Mutating an antibody Fv against Tetradesmus obliquus plastocyanin

The target is chloroplastic plastocyanin from Tetradesmus obliquus: ANVKLGADSGALVFEPATVTIKAGDSVTWTNNAGFPHNIVFDEDAVPAGVNADALSHDDYLNAPGESYTAKFDTAGEYGYFCEPHQGAGMVGKVIVQ

The starting Fv has these heavy and light variable domains: VH: QVQLQESGPGLVKPSETLSLTCTVSGFSSKRFGFHWVRQAPGKGLEWLGVIFSSGLTFYNTPFTSRLTISVDTSKNQFSLKLSSVTAADTAVYYCARFKMEEGFHWGQGTLVTVSS VL: EIVLTQSPDFQSVTPKEKVTITCRASQSVGDNLHWYQQKPDQSPKLLIKHATELDSGIPSRFSGSGSGTDFTLTINSLEAEDAATYYCQQLRELPPTFGQGTKLEIK

A model of the two together, with the target as the first chain:
């Protein structure tokens, strides 16, 4: 699955905000607009036993087209957000079936 | 229920480094940012920078060469260092926590005077 | 950087009057506009979050309105304790910015 960091319009969102994948699949986030961005998973918003810090990309993505890919093996819901754009409500979800 | 308390020297000599600590109690959320804001006497609020729970920082442009914000999660503390201070850096310094659902929660502020 | 411009800079007001303070953003901030009250020698106190939402414990005489670029703080039936400086603030993007402030004094 592919997620844009910032919409083509410049809106500070993950696009799409929610993606659904199967266990074992990956999600790739690509820096599109309004950077810098990061991708932080909240340990309270991931399935039990999942290491949220290991899935997170804490460092900024600053360059156009820069990307991060994570693999999701455990079924459940994974909430994440962009730290510099928390004020704009830049939040997302991965649903793993 | 979140409480923030600034601490550090109230007087700093010109050209030295201003160093402050903010002690935070009553929080457990990872969805936060710890900010430093200052207010020179009789002036408005000036934002300095932020550190997030990830350790990532963002500094306001005028301060990028002089400002360091850091966190010690074992002590629930975050700190500010501002190097090469002048009289223009005299201000009340506030630490503040931002959480999207709650907005800014401010400390009480501490006056730092830069004087010989 | 998003610039916030408040109006007026200063107003001398009589108790029980309605007071209106405006804040204009240089570009849209959606509803990510917050209002603070600051009394002398005190830290800012949150009044209104997300343009219209009254913070817990704030008297109902305070209200906020607007979205996008134009915002208003209203005090219905001003009380003497409302003498303070009021700031608008955005955190839609970094760096967060504050309006220059509006000082209210009681006649």
């Amino acid at each position: 699955a592919n997620v844009k960091l910032g919409a083509d319009s410049g809106a500070l969102v993950f696009e799409p905000a929610t993606v659904t994948i199967k266990a074992g699949d990956s999600v790739t986030w690509t820096n599109n607009a309004g950077f810098p961005h990061n991708i932080v998973f909240d340990e309270d918003a991931v399935p039990a036993g999942v290491n949220a810090d290991a899935l997170s990309h804490d460092d900024y993505l600053n360059a156009p087209g820069e990307s991060y890919t994570a693999k999701f093996d455990t079924a459940g819901e994974y909430g994440y957000f962009c730290e510099p754009h928390q004020g704009a409500g830049m939040v997302g979800k991965v649903i793993v079936q | 229920q979140v409480q923030l308390q600034e601490s550090g020297p109230g007087l700093v000599k010109p050209s030295e480094t201003l160093s402050l600590t903010c002690t935070v109690s009553g929080f457990s959320s990872k969805r936060f940012g710890f900010h430093w804001v200052r207010q020179a006497p009789g002036k408005g609020l000036e934002w300095l920078g932020v550190i997030f729970s990830s350790g990532l920082t963002f500094y306001n442009t005028p301060f990028t060469s002089r400002l360091t914000i850091s966190v010690d999660t074992s002590k629930n503390q975050f700190s500010l260092k501002l190097s090469s201070v002048t009289a223009a850096d005299t201000a009340v310094y506030y630490c503040a926590r931002f959480k999207m659902e709650e907005g800014f929660h401010w400390g009480q502020g501490t006056l730092v005077t830069v004087s010989s | 950087e998003i610039v916030l411009t408040q109006s007026p800079d200063f107003q001398s007001v009589t108790p029980k009057e309605k007071v209106t303070i405006t804040c204009r953003a240089s570009q849209s901030v959606g509803d990510n506009l917050h209002w603070y009250q600051q009394k002398p020698d005190q830290s800012p106190k949150l009044l209104i979050k997300h343009a219209t939402e009254l913070d817990s414990g704030i008297p109902s005489r305070f209200s906020g309105s607007g979205s996008g670029t134009d915002f208003t703080l209203t005090i219905n039936s001003l009380e003497a304790e409302d003498a303070a400086t009021y700031y608008c603030q955005q955190l839609r993007e970094l760096p967060p910015t504050f309006g220059q402030g509006t000082k209210l004094e009681i006649k």

The site combines an acidic region of the target (D42, E43, D44, D53, D58 and E83) with the uncharged stretch from P84 to G89. Initially, heavy K30 and R31 form salt bridges with target D53 and D42, respectively. CDR-H2 meets target D58, Y60, E83 and P84, while CDR-H3 rests on target Q86. Binder residues are labelled heavy or light, and numbering is sequential along each chain. The structures and binding effects described here, however plausible, are computed and have not been measured.

The first candidate combines heavy R31N, S53V and L56V and is predicted to be strongly deleterious. It removes the side chains that paired with target D42, hydrogen-bonded to target E83 and lay against target F81 and Y60. Losing the polar partners of acidic residues may explain the drop, but the new complex cannot be modelled reliably.

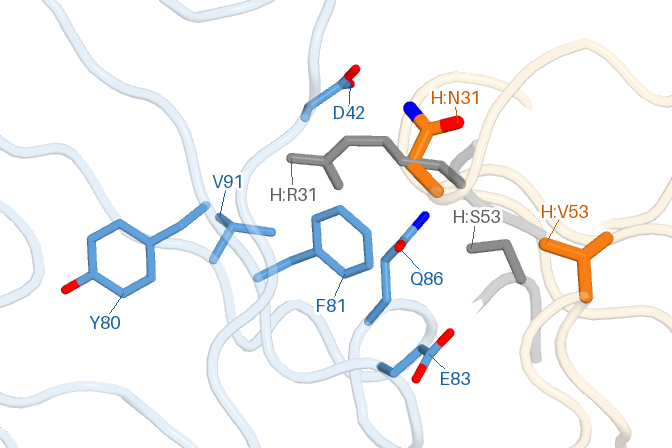
Heavy R31N and S53V near target D42, F81 and E83, with old side chains in gray, new ones in orange and target residues in blue. Dashes in these pictures mark polar contacts in a single prediction; only those that persist from model to model count as bonds in the text.

Heavy K30F, F52R and L56N with light L91Y give a candidate inferior to the start by the score. The replaced heavy residues had supplied the salt bridge to target D53 and packing against target E83, P84 and Y60, whereas light L91 only grazed target G87 and A88. The new pose is uncertain, and no single mutation can be blamed.

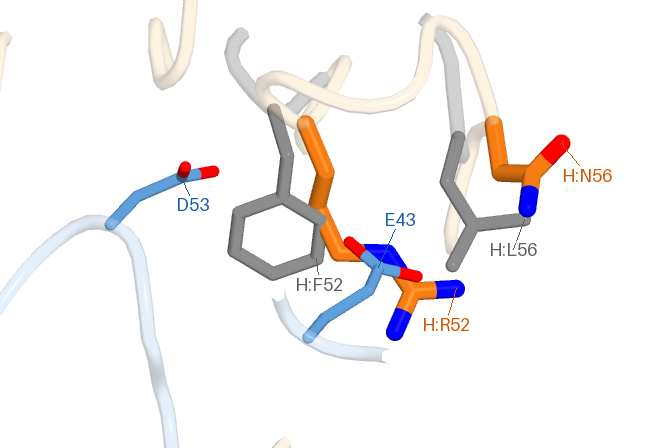
Heavy F52R and L56N with target E43 and D53, the old binder overlaid on the new pose.

Light N32K alone is predicted to be neutral. The asparagine's hydrogen bond to the backbone of target G87 gives way to lysine packing against target G87 and A88. This appears to be an even trade, and the starting design is retained.

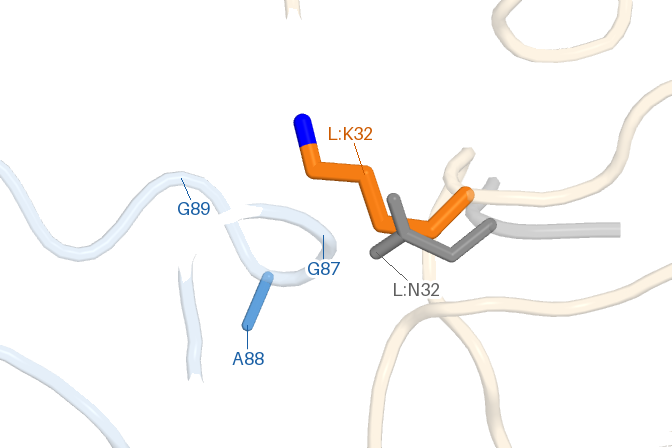
Light N32K beside target G87, A88 and G89.

A candidate carrying heavy K30R and M100F with light L91T and R92Y is expected to be a stronger binder, and it becomes the best design so far. Heavy R30 preserves the salt bridge to target D53. Where methionine lay against target Q86, heavy F100 adds a backbone hydrogen bond and also reaches target G89 and V91. Marginal light-chain contacts become definite: light T91 hydrogen-bonds to the backbone of target G87, and light Y92 rests on target A88. Meanwhile, heavy R31 moves its salt bridge from target D42 to D53. Glycine and alanine leave the backbone accessible, which plausibly suits flat rings and a small hydroxyl, though the individual contributions are unresolved.

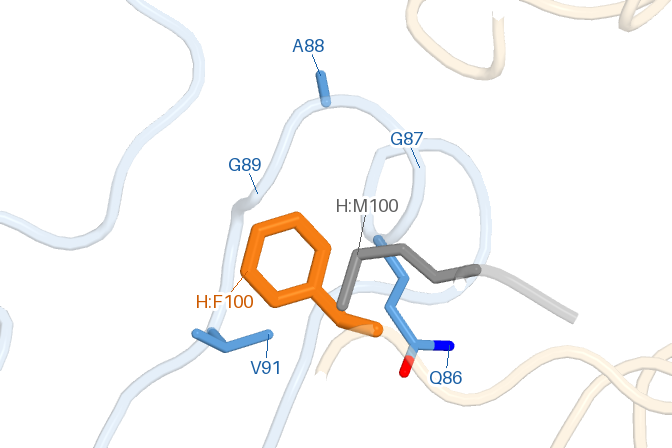
Heavy M100F with target Q86, G87, A88, G89 and V91.

On this background, heavy L56W is about equal by the score and is not kept. Tryptophan lies against target Y60 as leucine did. Heavy S28 and S29 gain hydrogen bonds to target D44 and E43, while heavy S54 switches its hydrogen bond from target E83 to Y60 and leaves target D58. The larger ring seems to rearrange contacts without net gain.

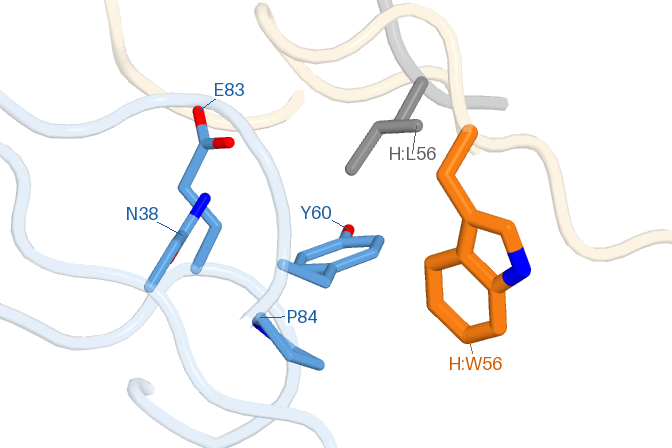
Heavy L56W among target N38, Y60, E83 and P84.

Combining heavy F32V, F52H and K99S with light T91N is expected to yield a much weaker binder. Beforehand, heavy F32 contacts target D42 and F81, heavy F52 covers target E83 and P84, heavy K99 forms a salt bridge with target D42, and light T91 bonds to the backbone of target G87. The mutant has no dependable pose, so lost packing and charge pairing are only a likely explanation. The set is discarded.

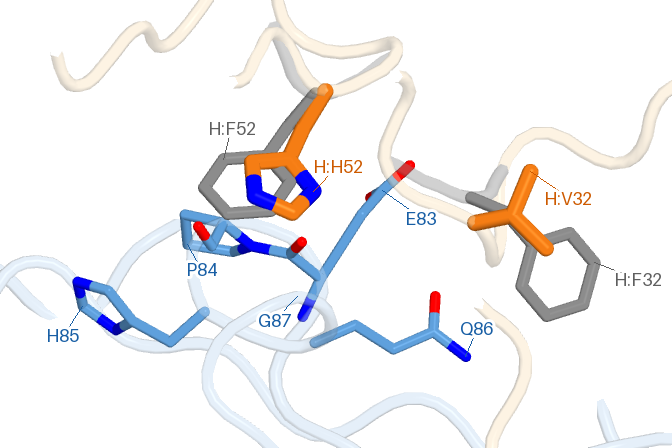
Heavy F52H and F32V with target E83 through G87, the old binder superimposed on the new pose.

Heavy R31G together with heavy L56N is predicted to be beneficial, and both are carried forward. Glycine gives up the arginine's salt bridges to target D53 and D58 and its packing along target V40 to D42, but heavy R30 now pairs with target D58. Heavy N56 keeps the leucine's contact with target Y60 and adds hydrogen bonds to target E83 and the backbone of target D58. An amide may suit this polar spot, and one arginine may suffice where there were two. Neither mutation is tested alone, and heavy L56N also appeared in an inferior combination earlier.

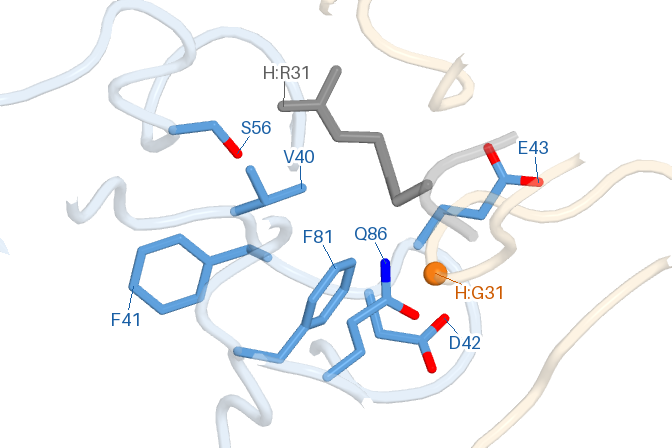
Heavy R31G near target V40, F41, D42, S56, F81 and Q86.

Light P96A is probably inferior by the score and is set aside. Neither proline nor alanine makes a persistent target contact. Elsewhere, heavy R30 exchanges its salt bridge to target D58 for one to target E43 and bonds to the backbone of target F41, so any effect is presumably indirect.

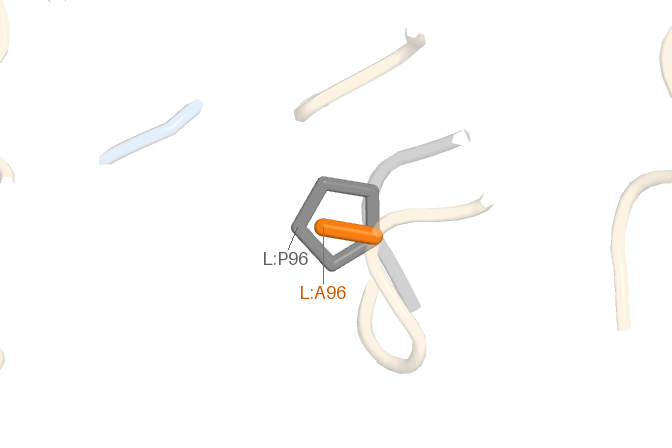
Light P96A, with no target residue near enough to draw.

With heavy F34Y, heavy S53R and light D31K, the next candidate is superior by the score and becomes the best design so far. Heavy S53 by now only brushes target E83, whereas the arginine forms a salt bridge with target E43. Heavy R30 also gains contact with target V40. Heavy position 34 and light position 31 have no lasting target contact before or after. The new charge pair is the most visible explanation, although the other mutations may contribute.

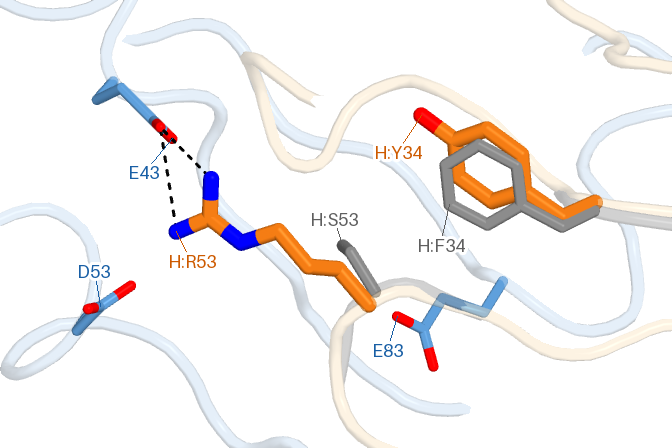
Heavy S53R and F34Y with target E43, D53 and E83.

Light P96A, applied to this updated design, is predicted to be beneficial and is kept. The position still does not engage the target steadily, and the only gain is packing of heavy R30 against target E43. Replacing proline could alter how CDR-L3 sits against the heavy chain, but the contacts do not explain why the outcome depends on the background.

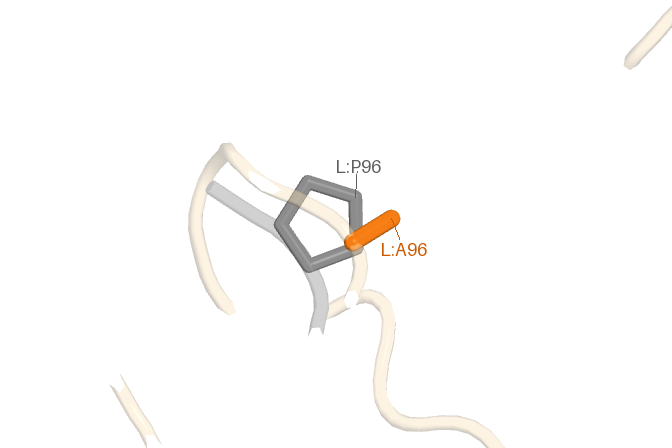
Light P96A, with no target residue within drawing range.

Heavy S29R, R30V and F100Q together are far inferior by the score and are dropped. Heavy R29 replaces a hydrogen bond to target D42 with a salt bridge to target D44. However, heavy V30 retains only packing against target E43, losing the salt bridges to target D53 and D58. Heavy Q100 merely skims the stretch around target G87 that phenylalanine covered, and heavy K99 loses its pairing with target D42. A neighbouring positive charge apparently cannot offset these combined losses.

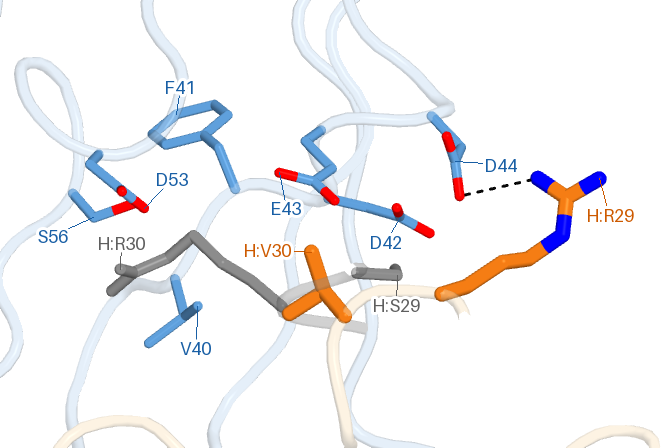
Heavy R30V and S29R near target V40, D42, E43, D44 and D53.

For heavy F32Y, the predicted effect is neutral, and phenylalanine stays. Either ring makes only glancing contact with target Q86, so the added hydroxyl seems to find no partner. Heavy S29 loses its hydrogen bond to target D42 at no evident cost.

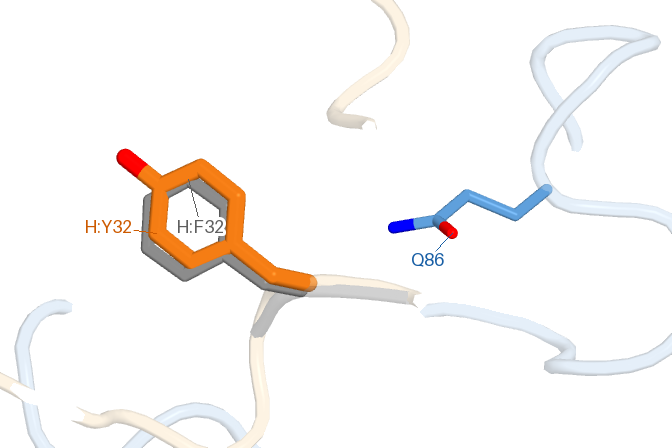
Heavy F32Y beside target Q86.

The heavy F58I candidate is expected to be a weaker binder and is not adopted. Isoleucine settles against target P84, whereas phenylalanine had no stable target contact. At the same time, heavy R30 loses packing against target E43 and D53, and heavy S29 moves against target E43 and D44. The local gain may come at the price of a poorer fit in CDR-H1.

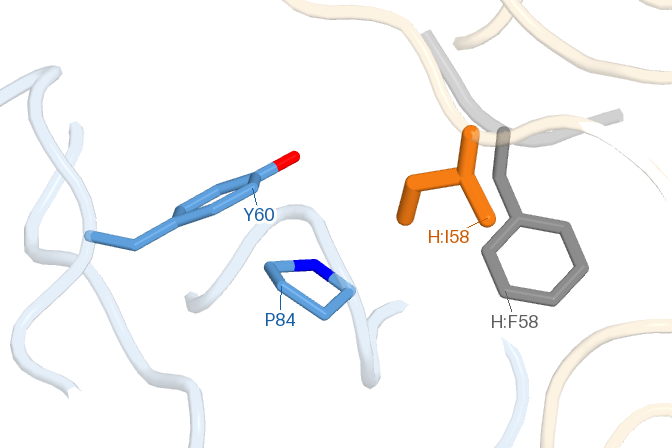
Heavy F58I with target Y60 and P84.

Heavy R30D is predicted to be strongly deleterious. An arginine that paired with target D53 and D58 becomes a short, negative side chain close to target D42 and D44. The salt bridges from heavy R53 to target E43 and from heavy K99 to target D42 also disappear. This single mutation shows that the position matters, most likely through both lost attraction and new repulsion.

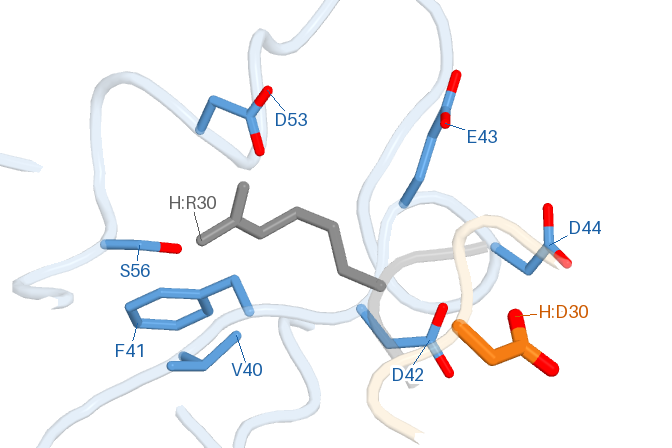
Heavy R30D near target D42, E43, D44 and D53.

The best design overall carries heavy K30R, R31G, F34Y, S53R, L56N and M100F with light D31K, L91T, R92Y and P96A. Its interface is modelled with confidence, and it is expected to be a much stronger binder than the start: VH: QVQLQESGPGLVKPSETLSLTCTVSGFSSRGFGYHWVRQAPGKGLEWLGVIFRSGNTFYNTPFTSRLTISVDTSKNQFSLKLSSVTAADTAVYYCARFKFEEGFHWGQGTLVTVSS VL: EIVLTQSPDFQSVTPKEKVTITCRASQSVGKNLHWYQQKPDQSPKLLIKHATELDSGIPSRFSGSGSGTDFTLTINSLEAEDAATYYCQQTYELPATFGQGTKLEIK

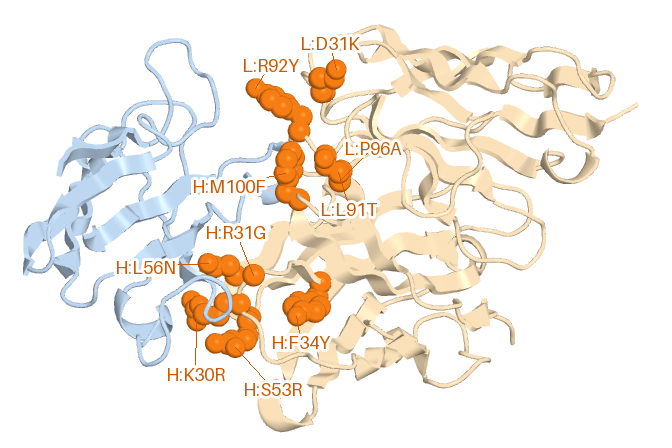
The whole final complex, with the target in pale blue, the binder in pale orange and side chains that differ from the start as orange spheres.

Against the acidic region, the predictions favor long, positive side chains in particular places: heavy R30 for target D53 and D58, heavy R53 for target E43, and heavy K99 for target D42. Placement seems to matter more than total charge, since glycine serves at heavy position 31 and light N32K is neutral. Small polar side chains at heavy S54 and N56 hydrogen-bond to target E83, alongside the ring of heavy F52.

Over target Q86 to G89, the predictions favor aromatic rings at heavy F98, heavy F100 and light Y92, with the small, polar light T91 bonding to the backbone. Most of these preferences rest on grouped mutations or modelled contacts. The clearest thing to avoid is a negative charge at heavy position 30. The predictions also disfavor isoleucine at heavy position 58 and the removal of several charged or aromatic contacts at once.